# Tuning a nanobody against a Eubacteriales transcriptional regulator

An aspartate on one helix of the target is hydrogen-bonded to the starting nanobody's CDR2 loop, in part through that loop's backbone. The target is a transcriptional regulator from Eubacteriales, or possibly one domain of it. All structures and binding effects described here are computed predictions, not measurements.

Target sequence: MNNLFRQMLICEKKIHQIKLDSIQDDFNQNEWIIMNSLYEVQVEKVLENDAMKHPGVRCLAEMMQCTPPMISKILRGLEKKDMITRSMDQQDKRNVQVTLTEFGKEKVKEGRIVLAAYTDQIVKRFGEEKLGQIIDFMNEFYEVSKEVMNDMNTENN

Starting nanobody: QVQLVESGGGLVQAGGTLKLSCAASGSISDFNSMAWYRQAPGKQRELVASITIGGRTKYADSVKGRFTISKDNAENTLYLRMNSLKPEDTAVYYCKARRQYEYYSADYWGQGTQVTVSS

This is the structural model for those sequences.
């Protein structure tokens, strides 16, 4: 492994030690990812596609890169806490549609406020311009990595 | 939901200068990219200039050296300064912004502002 690439991977591992979802008490990491994603789609209306407003287990499993049974387990826990409701998809009865409750919306909103306060301080101390440049470099690094992988697959075929 | 409103278009003589503005209804500091597009009558909409979250810019070959894209995060405004305007720059100019979320992205478009360059 290239030495500079290894140092980048060590840096990424250290950043992952920052548990952003640990500063609120209502949700564990997987629950928070699901709940906040639902909030973005259903409350903030970030997507125009109505089919994405009520994602099913298959969509959530792909999104989180985990198994459908694991997603179903998380959803049962959230439903027991009155955070979501589940309903059958009219077009595919195997596809459970997930909707935030009003209680769930309020709990996500509370968690977002706490996370915003924490992350705003990081950005203020680190610098908005520097963070923007890091984001640009990370996106470029990702695109170069995909290009190299694609070239290797093309040569081996 | 973010709204984008363009202004600063108008009629100008060839060789003239215009500055377009795109005001956002919310913060622009976290858009992954913002851009100006244009569409002349009977032509497809084309990219004019773009700026990334970190400030990296790109320009269409037809406008390089004449146009400058910039943004002001404090004022939530994107700009396009257009110098040495030519009749072929006549078009409706549109503001575009892209925000990346964890598992999807969202694109926002303005309504457009007319730029007309007379010979």
């Amino acid at each position: 492994m290239n030495n500079l690439f290894r140092q980048m991977l060590i840096c990424e591992k250290k950043i992952h030690q920052i548990k952003l979802d640990s500063i609120q008490d209502d949700f564990n990491q997987n629950e928070w990812i699901i709940m906040n994603s639902l909030y973005e789609v259903q409350v903030e209306k970030v997507l125009e596609n109505d089919a994405m407003k009520h994602p099913g287990v298959r969509c959530l499993a792909e999104m989180m890169q985990c198994t459908p049974p694991m997603i179903s387990k998380i959803l049962r826990g959230l439903e027991k806490k009155d955070m979501i409701t589940r309903s059958m998809d009219q077009q595919d009865k195997r596809n459970v549609q997930v909707t935030l409750t009003e209680f769930g919306k309020e709990k996500v909103k509370e968690g977002r406020i706490v996370l915003a306060a924490y992350t705003d301080q990081i950005v203020k101390r680190f610098g908005e311009e520097k963070l923007g440049q890091i984001i640009d470099f990370m996106n470029e690094f990702y695109e170069v990595s995909k290009e190299v992988m694609n070239d290797m697959n093309t040569e081996n075929n | 939901q973010v709204q984008l409103v363009e202004s600063g278009g108008g009629l100008v003589q060839a060789g003239g200068t215009l500055k377009l503005s795109c005001a956002a209804s919310g913060s622009i500091s976290d858009f992954n990219s913002m851009a100006w597009y244009r569409q002349a009558p009977g032509k497809q909409r084309e990219l004019v200039a773009s700026i990334t979250i970190g400030g990296r810019t790109k320009y269409a070959d037809s406008v390089k050296g004449r146009f400058t894209i910039s943004k002001d995060n404090a004022e939530n405004t994107l700009y396009l300064r257009m110098n040495s305007l030519k009749p072929e720059d006549t078009a409706v100019y549109y503001c575009k912004a892209r925000r990346q979320y964890e598992y999807y992205s969202a694109d926002y478009w303005g309504q457009g502002t007319q730029v007309t360059v007379s010979s």

Residues are numbered sequentially along each chain, without an antibody numbering scheme. The aspartate is Asp136, held by the binder's Thr52 and Gly54. Nearby, binder Ile53 rests on target Ile135, and binder Arg56 forms a salt bridge with target Glu140. In CDR3, Tyr101, Tyr103 and Tyr104 cover a second patch, made of the target's Ile33, Glu40, Val41, Val46, Leu47 and Met63.

Each variant adds one binder mutation to the current lead, initially the starting nanobody, and is compared with it.

## 1. G54Y

With G54Y, the modelled interface deteriorates sharply. Gly54 in CDR2 makes a backbone hydrogen bond to target Asp136, whereas the tyrosine variant has no reliable bound arrangement. Glycine lets a backbone approach closely and adopt unusual angles, and a bulky ring probably prevents one or both.

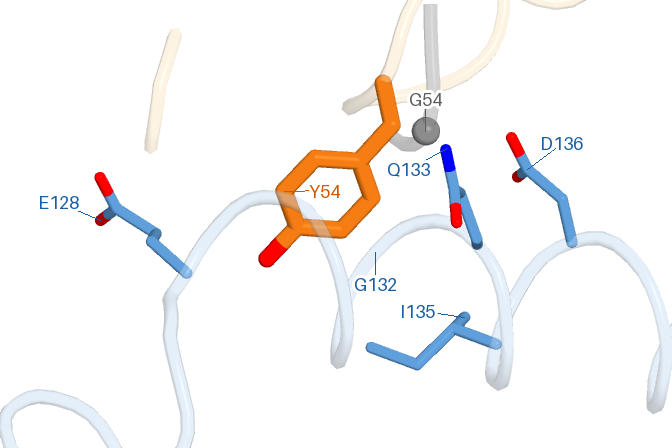
G54Y beside target Gly132, Ile135 and Asp136, with the old side chain gray, the new one orange and target residues blue. In every panel, a dashed line is a polar contact in that particular model; some don't hold up in repeat predictions, and the text doesn't count them.

## 2. S105G

S105G is predicted to be harmless but brings no gain, so it is not kept. Ser105 in CDR3 only grazes target Leu47, and glycine makes no consistent contact. The serine side chain seems to contribute little.

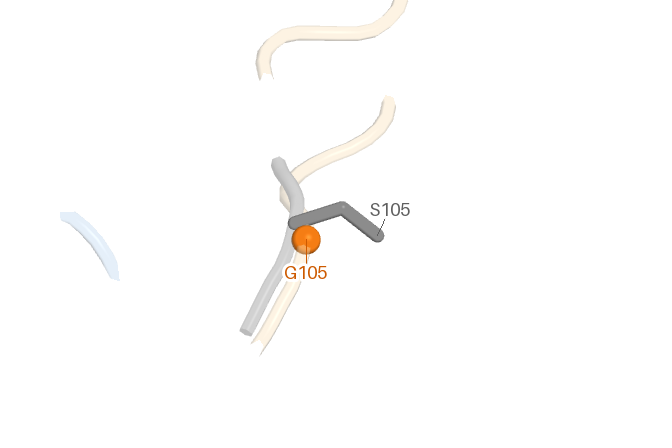
S105G, with no target residue near enough to be drawn.

## 3. S29D

The S29D variant is predicted to bind worse. Ser29 in CDR1 just brushes target Glu128, and aspartate places a negative charge beside that acid. Repulsion is the likely cause, suggesting that even a peripheral position can carry a cost.

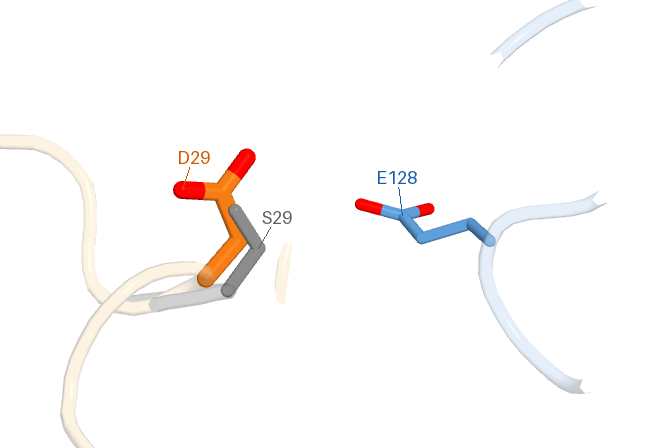
S29D and target Glu128.

## 4. G54R

G54R is expected to reduce affinity greatly. Arginine might seem a natural partner for target Asp136, but in place of glycine's backbone hydrogen bond it yields no dependable pose. Since aromatic and positive side chains fare equally badly, the constraint is probably space or backbone shape.

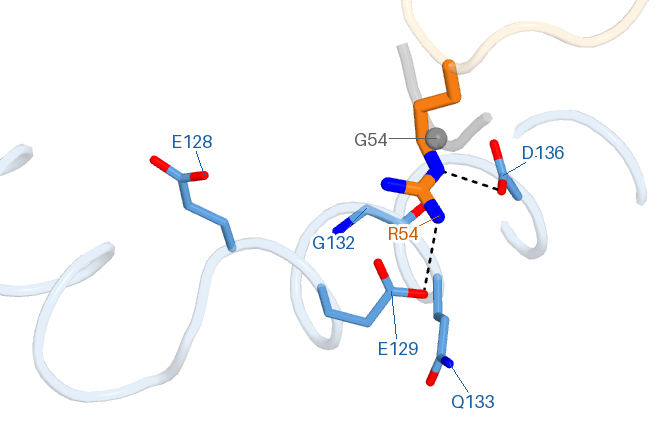
G54R with target Glu128, Glu129, Gly132, Gln133 and Asp136.

## 5. Y101W

Y101W leaves the modelled interface about as good as before and is not adopted. Tryptophan lies against target Glu40 and Val46 just as tyrosine does, although binder Tyr104 loses touch with Val46. The larger ring fits without finding new partners.

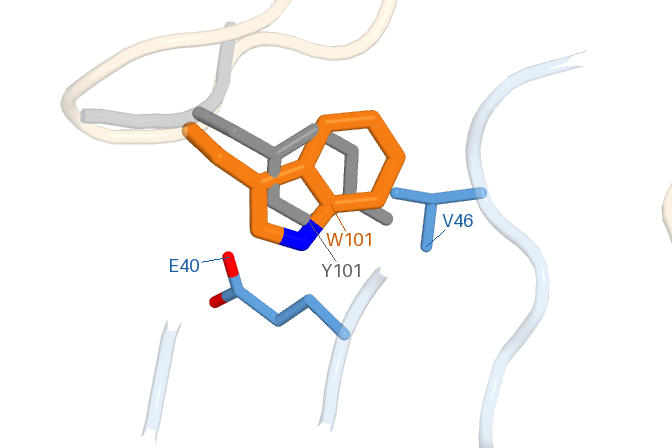
Y101W against target Glu40 and Val46.

## 6. I53Y

I53Y is predicted to be harmful. Both isoleucine and tyrosine pack against target Ile135, so the contacts alone do not explain the decline. A compact, branched side chain may fit this helix surface better than a long, flat one.

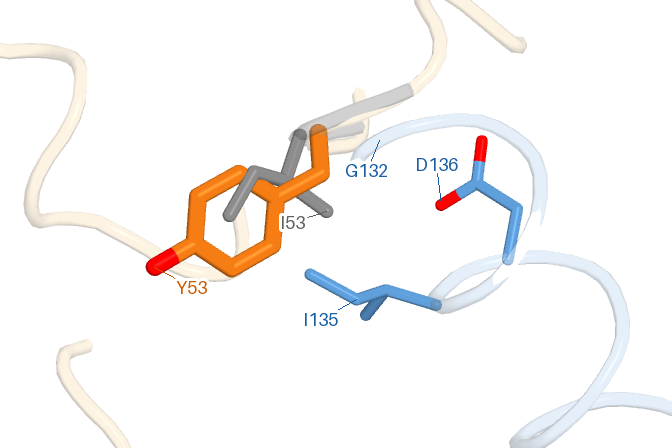
I53Y near target Gly132, Ile135 and Asp136.

## 7. R56D

The modelled interface deteriorates with R56D. Arg56 in CDR2 pairs with target Glu140, while aspartate gives up that salt bridge and sits close to target Asp136. Lost attraction and added repulsion probably both matter on this acidic helix.

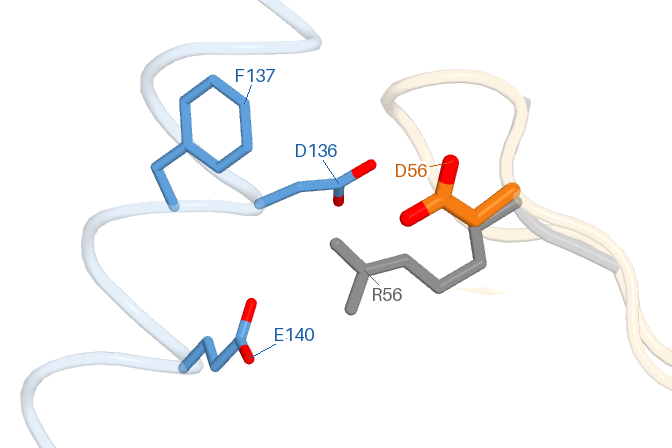
R56D with target Asp136, Phe137 and Glu140.

## 8. E102V

E102V is predicted to be neutral, and the starting nanobody remains the current lead. Glu102 in CDR3 lightly touches target Ile33, and valine finds no stable partner.

Its neighbors shift, however. Binder Gln100 gains a hydrogen bond to target Asn139, and Tyr103 packs against target Glu62 and bonds to its backbone. Meanwhile, Tyr101 leaves target Glu40, and Tyr104 loses both Glu40 and Val46. These changes appear to cancel.

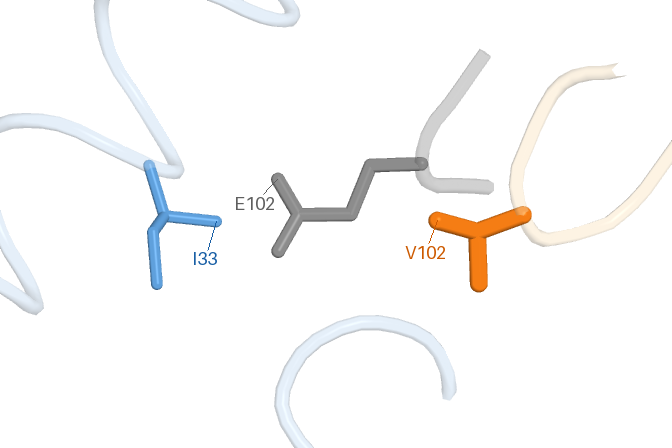
E102V and target Ile33.

## 9. Y104K

Y104K is expected to enhance affinity and becomes the current lead. Tyr104 hydrogen-bonds to target Glu40 and packs against Val41, Val46 and Leu47. Lysine retains only Leu47 among these, but forms a salt bridge with target Asp50.

Its hydrocarbon stem and charged tip plausibly suit a loop offering both a leucine and an acid. Resettling of CDR3 may also help: Glu102 now packs against target Ile33 and Met63, and Tyr103 against target Ser37.

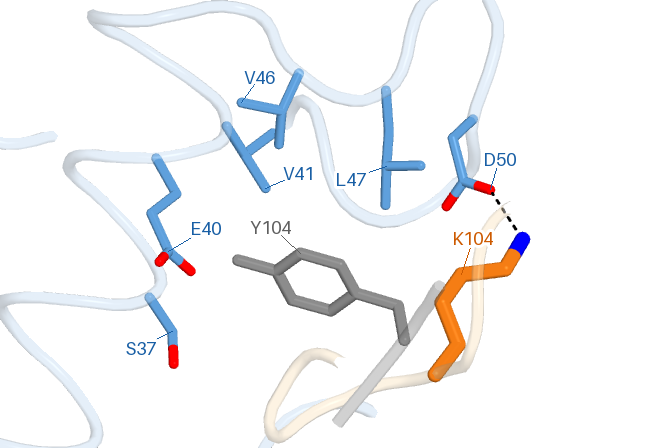
Y104K among target Ser37, Glu40, Val41, Val46, Leu47 and Asp50.

## 10. Y101H

With Y101H, the nanobody is predicted to bind worse. Tyrosine covers target Glu40 and Val46, whereas the smaller histidine covers Val46 and Leu47. Binder Lys104 loses Leu47 and its salt bridge to Asp50, and Glu102 leaves target Ile33. The ring at position 101 may help to place the rest of CDR3.

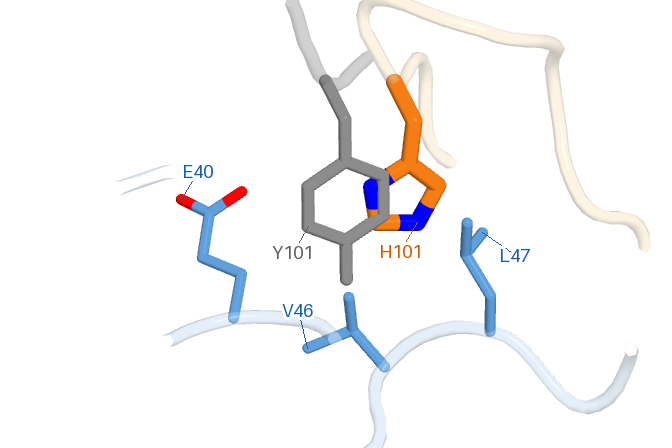
Y101H with target Glu40, Val46 and Leu47.

## 11. Y103F

Y103F makes no appreciable difference to the modelled interface and is not carried forward. Tyr103 nestles among target Ser37, Val41, Leu47, Met52 and Met63. Phenylalanine trades Leu47 for Pro55, Cys59 and Leu60, while binder Lys104 loses its salt bridge to Asp50. The added nonpolar packing may offset that loss, and the hydroxyl appears dispensable in this lead.

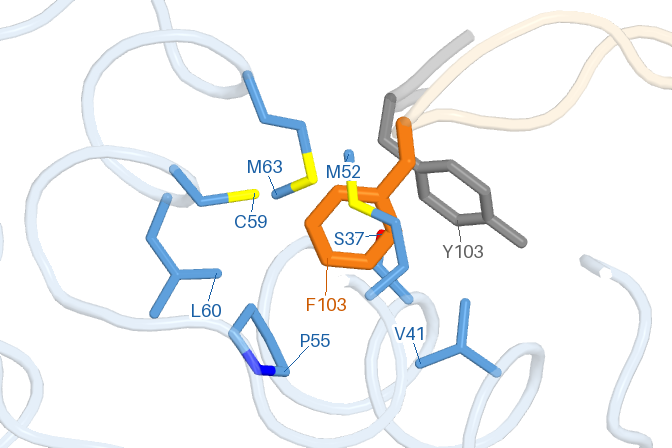
Y103F among target Ser37, Val41, Met52, Pro55, Cys59, Leu60 and Met63.

## 12. A106M

The modelled interface improves with A106M, which joins Y104K in the current lead. Ala106 in CDR3 scarcely reaches target Leu47, while the longer, flexible methionine packs against both Leu47 and Asp50. Better coverage of this loop probably accounts for the gain.

Binder Lys104 shifts its packing from Leu47 to Asp50, and Tyr103 leaves target Met52. Binder Glu102 loses Ile33 and moves close to the like charge of target Glu40.

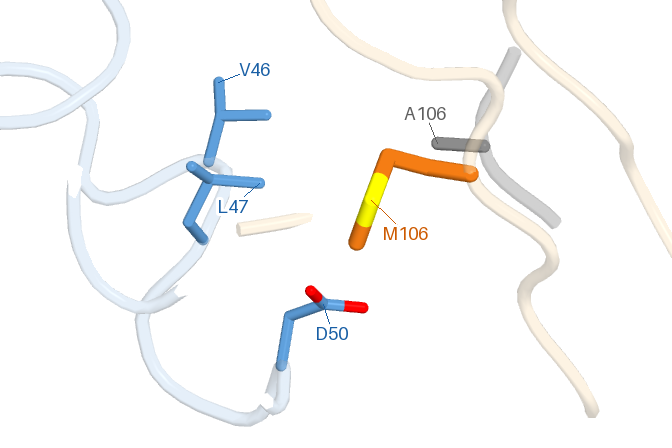
A106M beside target Val46, Leu47 and Asp50.

## 13. K104N

K104N is predicted to be very harmful. Lysine packs against target Asp50 and pairs with its charge, whereas the short, neutral asparagine merely skims Leu47 and Glu48. Binder Tyr101 also loses target Glu40, and Tyr103 loses both Ser37 and its hydrogen bond to Glu40. Asparagine seems to offer neither tyrosine's broad packing nor lysine's reach and charge.

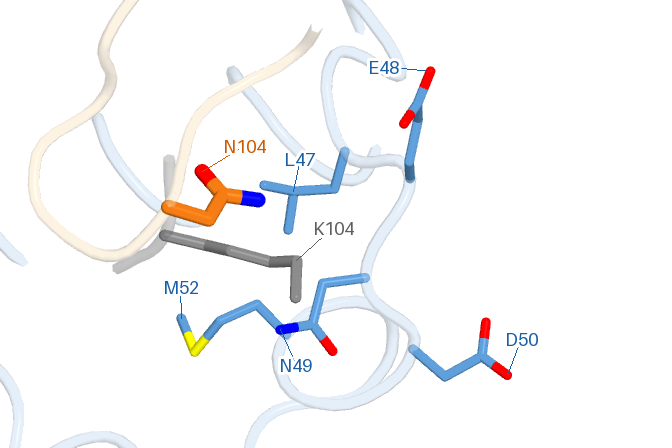
K104N with target Leu47, Glu48, Asn49, Asp50 and Met52.

## 14. E102N

The E102N variant is predicted to bind much worse. Asparagine keeps glutamate's packing against target Met63 and removes the like charge near Glu40, so its own contacts do not explain the result.

Elsewhere, binder Tyr103 loses target Ser37, Val41 and its hydrogen bond to Glu40. Tyr101 gains a bond to Glu40 and touches Leu47, and binder Gln1 meets target Glu48, apparently without compensating. Since valine is tolerated in the starting nanobody, the cost may depend on the replacement or on how this lead's CDR3 sits.

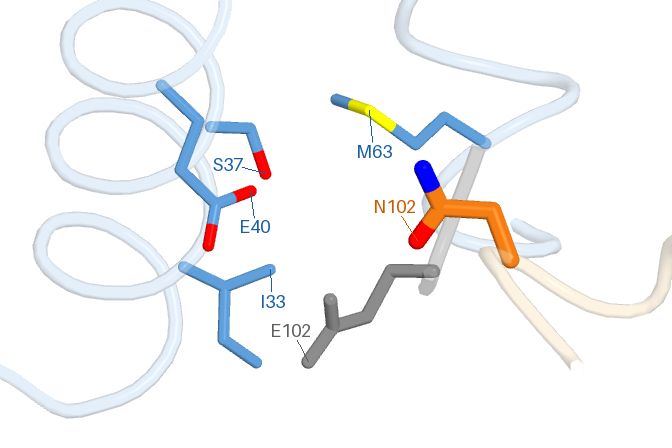
E102N near target Ile33, Ser37, Glu40 and Met63.

## 15. Y103L

Y103L is expected to reduce affinity. Leucine keeps target Val41, Leu47 and Met63 and adds Pro55, but lacks tyrosine's contacts with Ser37 and Val46 and its hydrogen bond to Glu40. Binder Glu102 picks up Ser37 and Glu40, while Lys104 separates from Asp50. Phenylalanine also lacks the hydroxyl and breaks that salt bridge without a net cost in an earlier lead, so the aromatic ring is probably what matters.

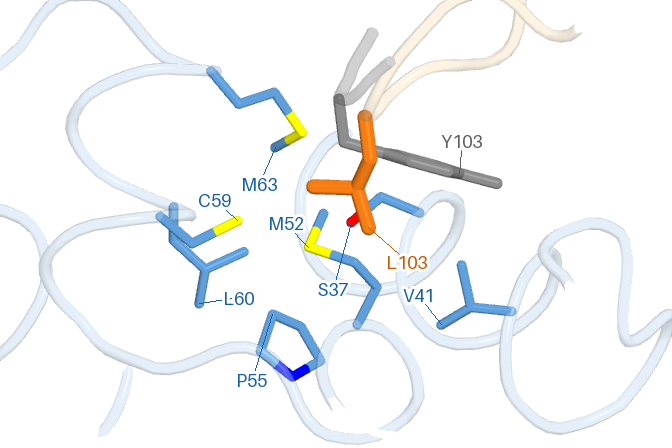
Y103L among target Ser37, Val41, Met52, Pro55, Cys59, Leu60 and Met63.

## 16. Y101F

After Y101F, the modelled interface deteriorates. Both rings rest on target Glu40 and Val46, and binder Lys104 loses its packing against Asp50. The contacts explain little here. Tyrosine and the previously tolerated tryptophan are both large rings with a polar group, a combination that phenylalanine and histidine each only partly supply.

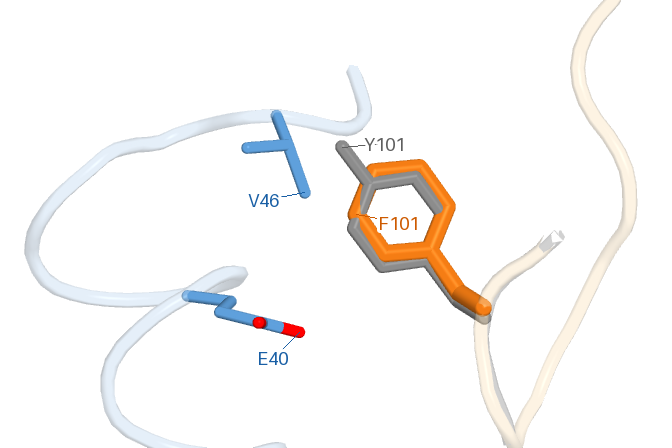
Y101F against target Glu40 and Val46.

## 17. I53Y

In the lead carrying Y104K and A106M, I53Y is again predicted to be harmful. Tyrosine preserves isoleucine's contact with target Ile135, but Asn32 in CDR1 loses its hydrogen bond to target Asn139. A decline in both backgrounds suggests a poorer local fit for the ring.

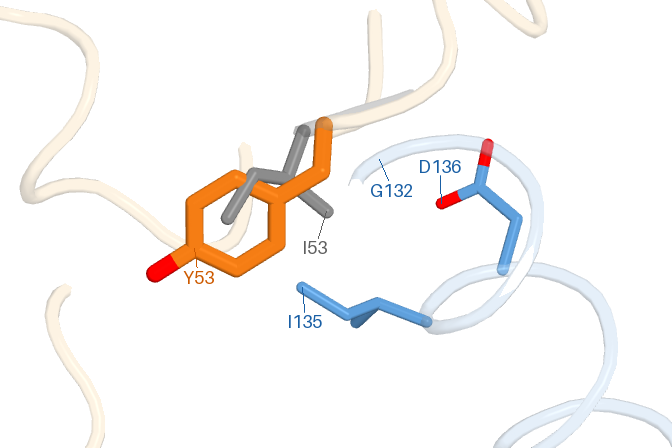
I53Y beside target Gly132, Ile135 and Asp136.

## The resulting design

The best design carries Y104K and A106M. It is predicted to bind far better than the starting nanobody, and its interface is modelled with confidence.

Final sequence: QVQLVESGGGLVQAGGTLKLSCAASGSISDFNSMAWYRQAPGKQRELVASITIGGRTKYADSVKGRFTISKDNAENTLYLRMNSLKPEDTAVYYCKARRQYEYKSMDYWGQGTQVTVSS

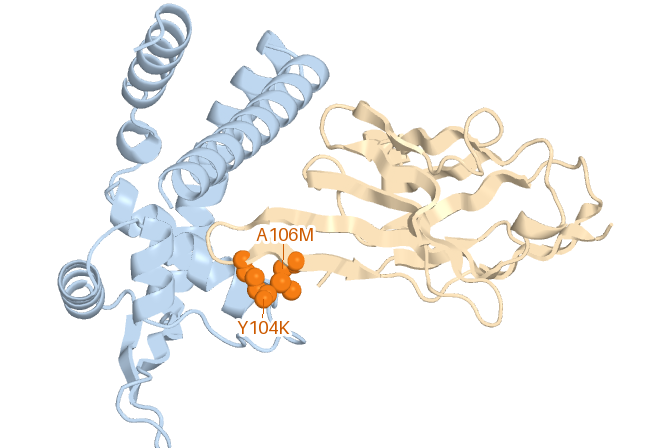
The whole final complex, with the target pale blue, the binder pale orange and the side chains that differ from the start as orange spheres.

## What this target wants from a binder

Along the target's acidic helix, the predictions favor a closely fitting CDR2: Gly54 and Thr52 bonding to Asp136, compact Ile53 on Ile135, and positive Arg56 facing Glu140. Binder Asn32 adds a hydrogen bond to Asn139, though neither it nor Thr52 is varied here. Avoid large side chains at binder position 54, tyrosine at 53, and aspartate at 29 or 56.

At the second patch, the predictions favor a large aromatic with a polar group at binder position 101, over target Glu40 and Val46, and an aromatic at 103, among Val41, Met63 and their neighbors. The target loop bearing Leu47 and Asp50 is best served by a long, positive side chain at 104 and a long, nonpolar one at 106. Avoid histidine or phenylalanine at 101, leucine at 103, and asparagine at 102 or 104. Binder Glu102 is best retained despite its like-charged neighbor, because a change at one CDR3 position can disturb contacts along the loop.